The target is the WGR domain of the poly [ADP-ribose] polymerase tankyrase from Caenorhabditis elegans.

Target sequence: GLVSFCDETQQYFDVLMNKTDLMYGRCGFHNFYRMQIIKRRDAELFILFTNWGRIGSGMGEFQTTPFNSLELAAKEFKSIFKSKSGNEWAPLANFRDMPKKY

Starting nanobody, numbered sequentially: EVQLVESGGGLVQAGGSLRLFCAASGFTVDDYFMAWLRQAPGKRREWVAYIFGEGLIEYADSVRDRFTISRDNAKNTVSLQMNSLKPEDTAIYFCAAAGIGSRVRINPDSSETHWGQGTQVTVSS

Predicted starting complex, target first:
């Protein structure tokens, strides 16, 4: 499959988000959340690929979620992006760091 | 019935190469998340590499540039070419598969992930 392009933002539906968990004392833990929308070459099937975990602890866990349209997959992608980052899906210059979010 | 059968393991000297194969039945490897994992004696199971779709391939840092995962849709197999092998690569290597819509975890208790029986790779100094 091929990574799907977002006409609204002129960028691909492909993002890696990192969150630094501030821990008591001088330790910090880094978490990641990666997602892409991938279109199957020979079908109207759009796969939201998600991958998350703790940075430095291997590749984490994965989920694939099928959608029968780019519109549906993009809606879920944008919803997760807002939930994890606190930002609307937009050109990157508008994003902000959010406490306890990605 | 979904089955995964690994082969190609064996004993090899450090610096050598081996190619592992995972033969799948009951599903099409092109439609699935496919991965190789390994478990060394006394250690936790770890991801080695995965392939999904045509462009989503990733490797553990410890094997990057030495191992290559690939898929042969005609033979319904996934393979792992392992070059420049080191003693620390000694492990049982497992093939894993998960269908679209599944959550994939390293924990083998997940009913959504299918596992092979494993193939032993031993790298001597």
């Amino acid at each position: 499959g091929l990574v799907s392009f977002c006409d609204e933002t002129q960028q691909y539906f492909d993002v890696l988000m990192n969150k630094t968990d501030l821990m008591y004392g001088r330790c910090g833990f880094h978490n990641f959340y990666r997602m892409q929308i991938i279109k199957r070459r020979d079908a109207e099937l759009f796969i939201l690929f998600t991958n998350w975990g703790r940075i430095g602890s291997g590749m984490g866990e994965f989920q694939t979620t099928p959608f029968n349209s780019l519109e549906l997959a993009a809606k879920e992608f944008k919803s997760i992006f807002k939930s994890k980052s606190g930002n609307e899906w937009a050109p990157l210059a508008n994003f902000r760091d959010m406490p306890k979010k990605y | 019935e979904v089955q995964l059968v690994e082969s190609g393991g064996g004993l090899v000297q450090a610096g050598g190469s081996l190619r592992l194969f995972c033969a799948a039945s009951g599903f099409t490897v092109d439609d699935y998340f496919m991965a190789w994992l390994r478990q060394a004696p006394g250690k936790r199971r770890e991801w080695v590499a995965y392939i999904f779709g045509e462009g989503l391939i990733e490797y553990a840092d410890s094997v990057r540039d030495r191992f290559t995962i690939s898929r042969d849709n005609a033979k319904n197999t996934v393979s792992l070419q392992m070059n420049s092998l080191k003693p620390e690569d000694t492990a049982i290597y497992f093939c894993a598969a998960a269908g679209i819509g599944s959550r994939v975890r390293i924990n083998p208790d997940s009913s959504e992930t299918h596992w092979g029986q494993g193939t032993q790779v031993t790298v001597s100094s």

Every structure and binding change here is computed, and none is confirmed by measurement.

## Round 1

We begin with Y32A+E58D+S102K+V104M. In the binder, Tyr32 has no lasting contact, Glu58 forms a salt bridge with target Arg34, and Ser102 and Val104 pair backbones with target Thr64 and Phe62. Against the starting design, our incumbent, predicted binding is worse. No reliable binding geometry emerges, so we cannot assign a cause.

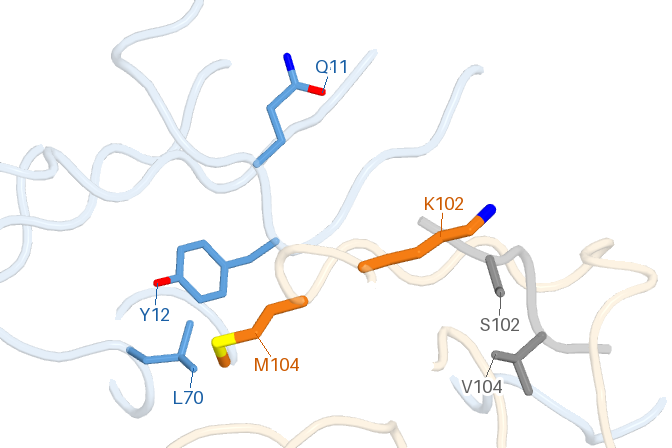
V104M+S102K near target Gln11, Tyr12 and Leu70, the old binder overlaid on the new pose, with old side chains gray, new ones orange and target residues blue. Each close-up shows one of several predicted models, with close polar atoms joined by dashes; the text follows the consensus of the predictions, so the two can differ.

## Round 2

Next comes F33Y+L56G+S102T+R103F. Binder Phe33 and Leu56 rest on target Phe49, Ser102 bonds to target Thr64, and Arg103 meets target Trp52 and Glu61. We are left with a predicted poorer binder, its placement uncertain. Losing a hydrophobic contact and the salt bridge to Glu61 may both contribute.

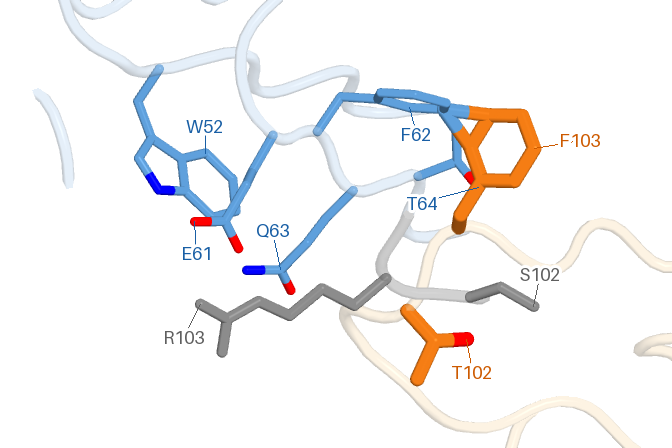
R103F+S102T with target Trp52 and Glu61 through Thr64.

## Round 3

G55R+E58D changes CDR2, where Gly55 grazes target Gly1 and Glu58 pairs with target Arg34. The variant is expected to bind more readily and becomes the incumbent. Arg55 finds no stable partner, while Asp58 keeps the salt bridge and adds packing against target Met59. The shorter acid may fit more snugly, though neither substitution is tested alone.

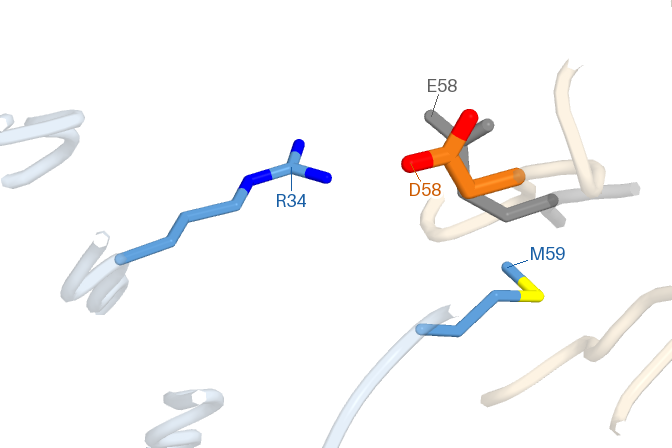
E58D with target Arg34 and Met59.

## Round 4

Now consider I100Y+R105N in CDR3. Ile100 lies against target Ile47 and Pro66, and Arg105 against target Glu61. Predicted binding is judged far worse than the incumbent's. Yet Tyr100 keeps both partners and adds target Leu45 and Arg40, and Asn105 still touches Glu61. Binder Ser102 loses a hydrogen bond while Gly99 gains one. The contacts explain little, although removing a positive charge beside Glu61 could hurt.

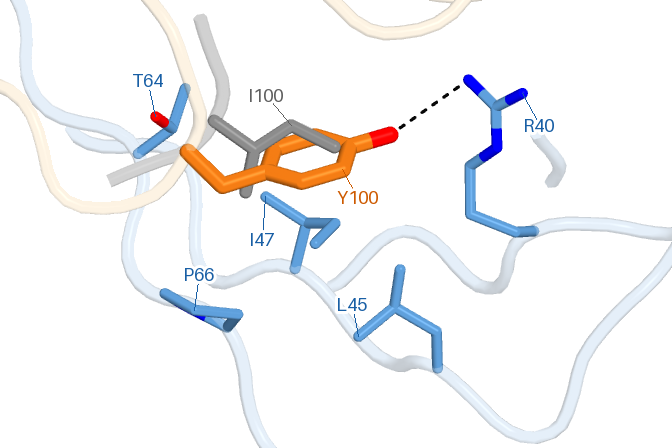
I100Y with target Arg40, Leu45, Ile47 and Pro66.

## Round 5

Y32A+G99E+S102K+V104F spans CDR1 and CDR3. Tyr32 has no regular partner, Gly99 brushes target Thr64, Ser102 hydrogen-bonds to target Gln63 and Thr64, and Val104 holds target Phe62. The prediction is a better binder, so all four substitutions carry forward.

Phe104 keeps the backbone bond and packing with Phe62, while Ala32, Glu99 and Lys102 touch little or nothing. Elsewhere, binder Phe52 gains target Phe49 as binder Tyr50 loses it. A broader, aromatic surface against Phe62 plausibly helps, but this round cannot apportion credit.

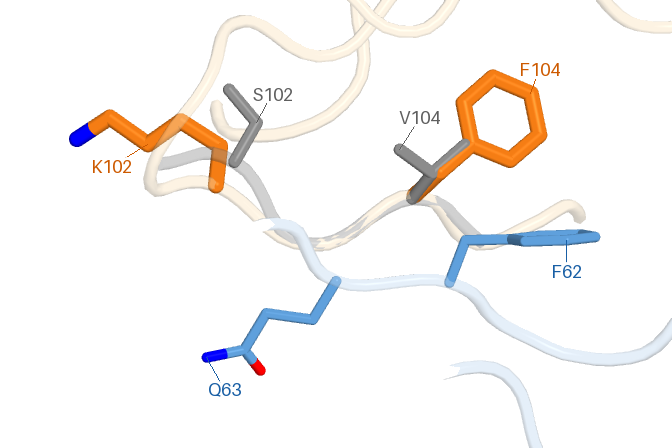
S102K+V104F with target Phe62 and Gln63.

## Round 6

F33Y+L56G returns as a pair. Phe33 in CDR1 contacts target Phe49 and Phe62, and Leu56 in CDR2 contacts target Ile38 and Phe49. The variant is modelled to associate far less readily, with no dependable pose. A hydroxyl may be unwelcome among those rings, or glycine may leave a gap.

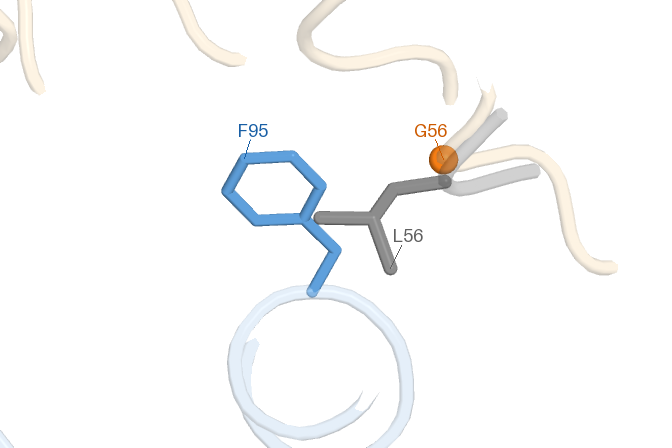
L56G near target Phe95, with the old binder overlaid on the new pose.

## Round 7

K102T replaces a CDR3 lysine that only skims target Phe62, Gln63 and Thr64. Computed binding is about equivalent, and the incumbent stays. Thr102 makes a backbone bond with Thr64, and binder Arg103 regains its salt bridge to target Glu61. Extra contacts, we see, need not bring a predicted gain.

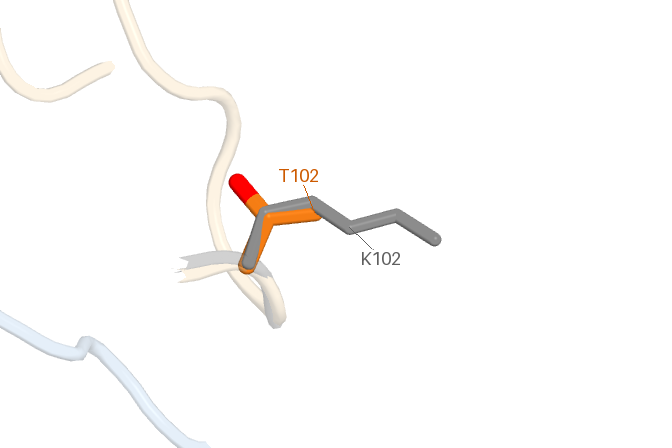
A close-up of K102T.

## Round 8

Y50V alters a CDR2 residue lying across target Met59 and Phe62. It is predicted to leave a far poorer binder. Val50 retains Met59 but loses Phe62, and binder Phe52 and Leu56 each lose a packing partner. Valine is probably too short to fill this hydrophobic cluster, and new polar contacts elsewhere do not compensate.

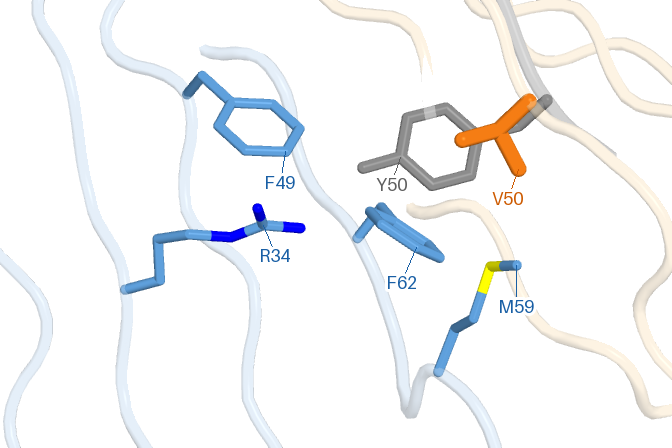
Y50V with target Arg34, Phe49, Met59 and Phe62.

## Round 9

Take F52G+L56Q+R103W+F104L. Binder Phe52 covers target Ile38, Ile47, Phe49 and Thr64, with Leu56 alongside, while Arg103 and Phe104 lean on target Trp52 and Phe62. We get far weaker predicted association and no trustworthy pose. Stripping away the Phe52 ring is a natural suspect, but the other substitutions cloud that inference.

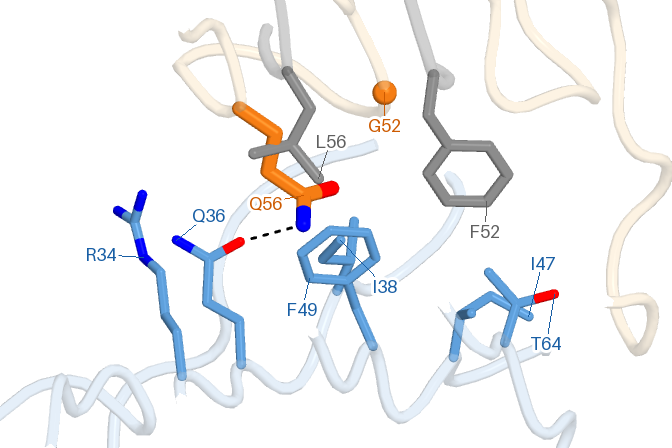
L56Q+F52G with target Gln36, Ile38, Ile47, Phe49 and Thr64.

## Round 10

Y50I+F52R replaces two CDR2 rings, Tyr50 on target Met59 and Phe62, and Phe52 on the patch around target Ile47. Against the incumbent, computed binding is much worse. The complex cannot be placed with confidence, but a charged arginine would likely suit that greasy patch badly, and isoleucine lacks tyrosine's reach.

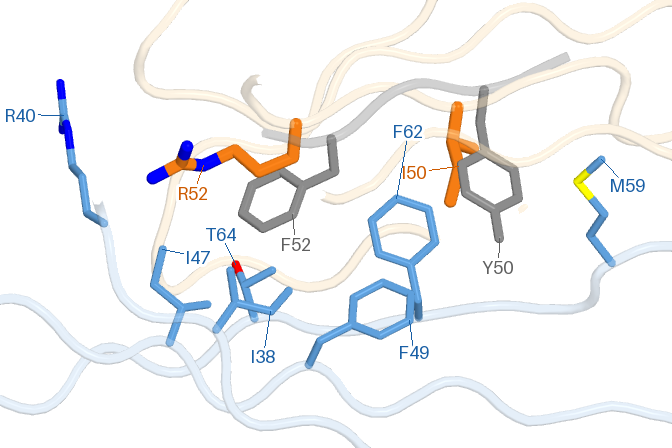
F52R+Y50I with target Ile38, Ile47, Phe49, Met59 and Phe62.

## Round 11

In F33L+Y50M, both original rings touch target Phe62, with Phe33 also on target Phe49 and Tyr50 on target Met59. The result is a predicted poorer binder. Leu33 keeps only Phe62, and Met50 trades Met59 for Phe49. Flexible hydrophobic side chains seem to be only partial substitutes for flat rings here.

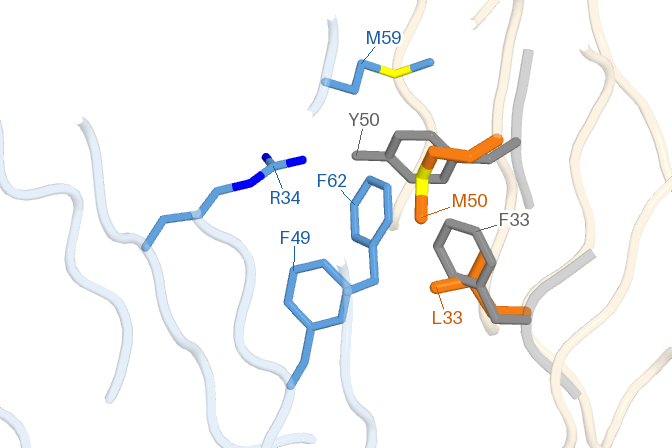
Y50M+F33L with target Phe49, Met59 and Phe62.

## Round 12

Next is R55Y+D58I+K102S+F104V. Binder Arg55, Asp58 and Lys102 make only glancing contacts, near target Gly1, Met59 and Gln63 respectively, whereas Phe104 sits against target Phe62. The variant is expected to bind far less readily, and its pose is unresolved. Losing the ring at 104 may matter, but so may the rest.

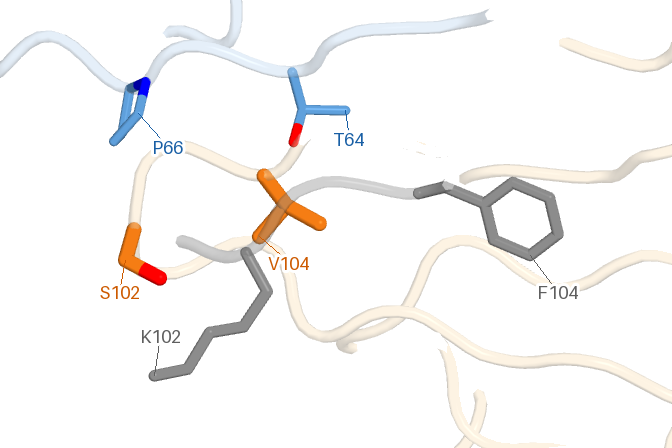
F104V+K102S near target Thr64 and Pro66, with the old binder overlaid on the new pose.

## Round 13

K102T+F104V again changes the lightly engaged Lys102 and the Phe104 that pairs with target Phe62. Predicted binding is judged far worse. Val104 bonds to the backbone of target Thr64 instead, suggesting that CDR3 slips along the strand, and binder Asp30 loses target Arg40. Because K102T alone is neutral, the evidence points to F104V. The ring may keep this loop in register.

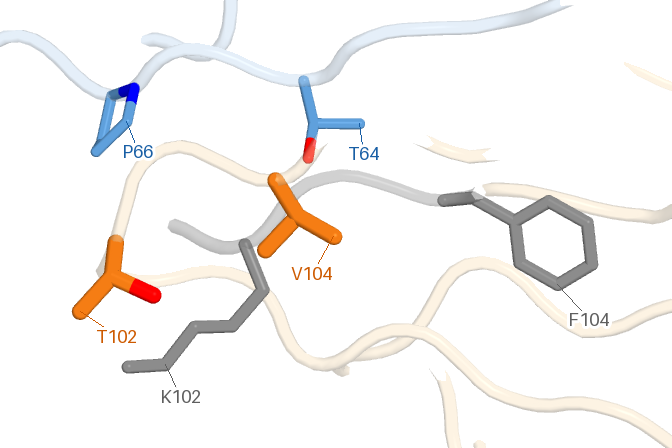
F104V+K102T near target Thr64 and Pro66, with the old binder overlaid on the new pose.

## Round 14

E54Y replaces a CDR2 glutamate salt-bridged to target Arg41. It is predicted to leave binding essentially unchanged, so we keep the incumbent. Tyr54 packs against the same arginine, perhaps exchanging an electrostatic attraction for a ring contact of similar worth.

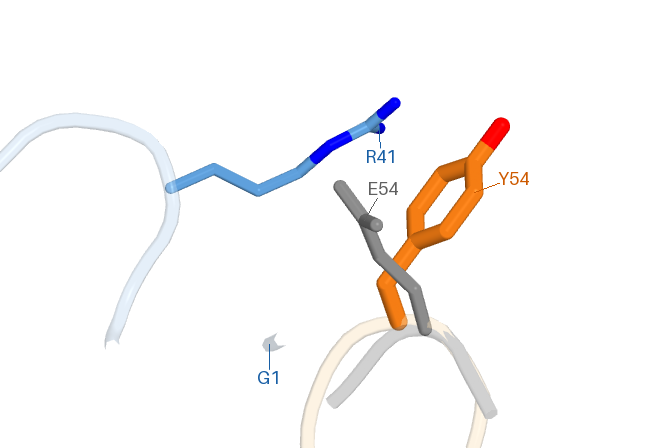
E54Y with target Gly1 and Arg41.

## Round 15

D58M changes a CDR2 aspartate that by now only grazes target Met59. The variant is modelled to associate less readily. Met58 does pack against Met59, and binder Tyr50 gains contacts, so the structure offers no clear explanation. Negative charge near target Arg34 may be useful even without a steady salt bridge.

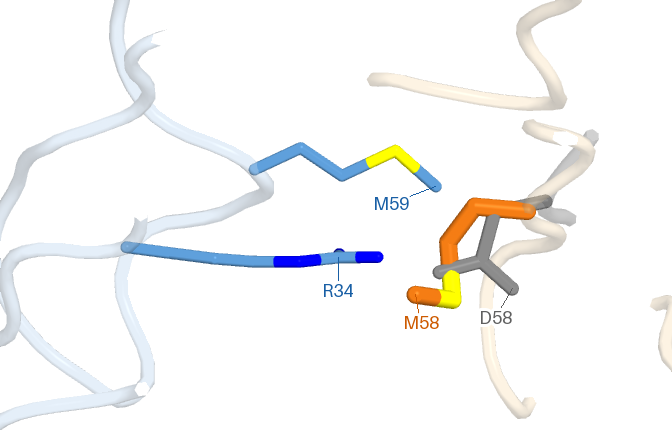
D58M with target Arg34 and Met59.

## Round 16

L56N swaps the CDR2 leucine resting on target Ile38 and Phe49. Computed binding is better, and this becomes the incumbent. Asn56 gives up Ile38, stays against Phe49 and hydrogen-bonds to target Gln36. An amide of roughly leucine's size probably suits this boundary between hydrophobic and polar surface.

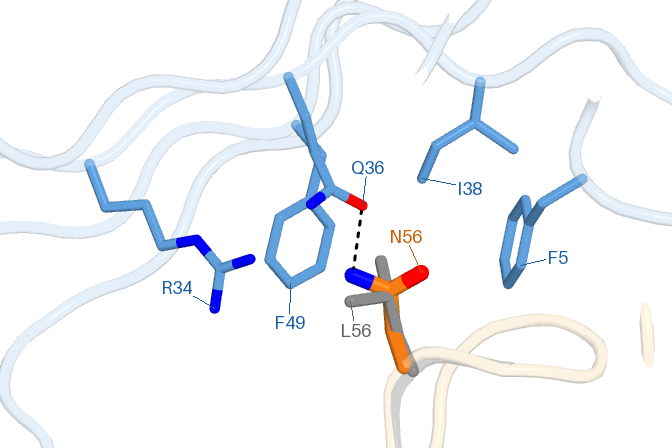
L56N with target Gln36, Ile38 and Phe49.

## Round 17

In D31W+R55F, Asp31 of CDR1 starts out salt-bridged to target Arg40, while Arg55 just reaches target Ser4. The pair is predicted to make a poorer binder. Trp31 lies against target Arg40 and Ile47, Phe55 meets target Leu2, and binder Asp30 loses its backbone bond to Arg40. The added packing may not repay the lost polar interactions.

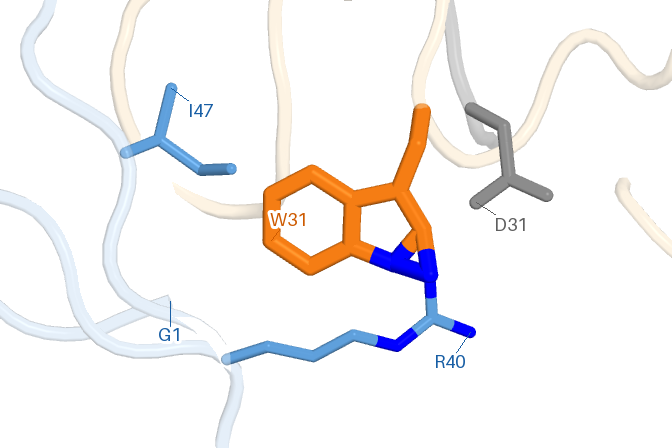
D31W with target Gly1, Arg40 and Ile47.

## What the predictions favor

The best design comes from round 16 and carries Y32A+G55R+L56N+E58D+G99E+S102K+V104F. It is predicted to bind far better than the start, with a confidently modelled interface.

Final sequence: EVQLVESGGGLVQAGGSLRLFCAASGFTVDDAFMAWLRQAPGKRREWVAYIFGERNIDYADSVRDRFTISRDNAKNTVSLQMNSLKPEDTAIYFCAAAEIGKRFRINPDSSETHWGQGTQVTVSS

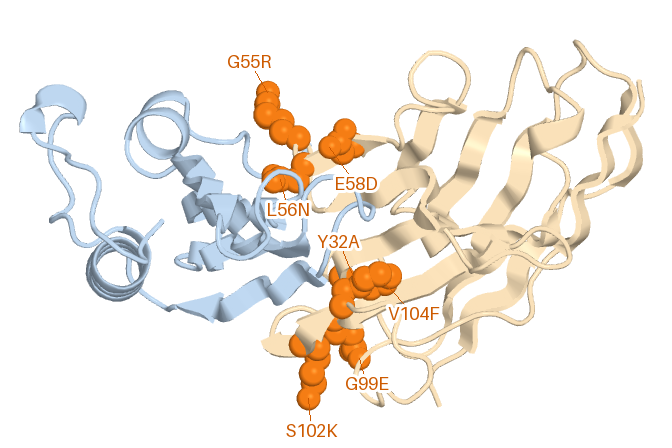
The final complex, with the target pale blue, the binder pale orange and the substituted side chains as orange spheres.

Above all, the predictions favor aromatic side chains on the target's hydrophobic face. Binder Phe33, Tyr50 and Phe52, with framework Trp47, cover target Ile38, Ile47, Phe49, Met59 and Phe62. At the rim, binder Asn56 combines packing with a hydrogen bond to target Gln36.

They also favor CDR3 running along the target strand, with Gly101 and Phe104 bonding to the backbone of target Thr64 and Phe62, and Ile100 against target Ile47 and Pro66. Phenylalanine is preferred at 104, although its backbone bond is its only steady contact in the final model. Around the edge, keep charges complementary: binder Asp30 and Asp31 for target Arg40, Arg103 and Arg105 for target Glu61, and aspartate at 58.

Binder positions 54 and 102 tolerate some change. Avoid shrinking the central rings or trading those edge charges for hydrophobic bulk, since variants that do so are predicted to bind worse even when they gain contacts.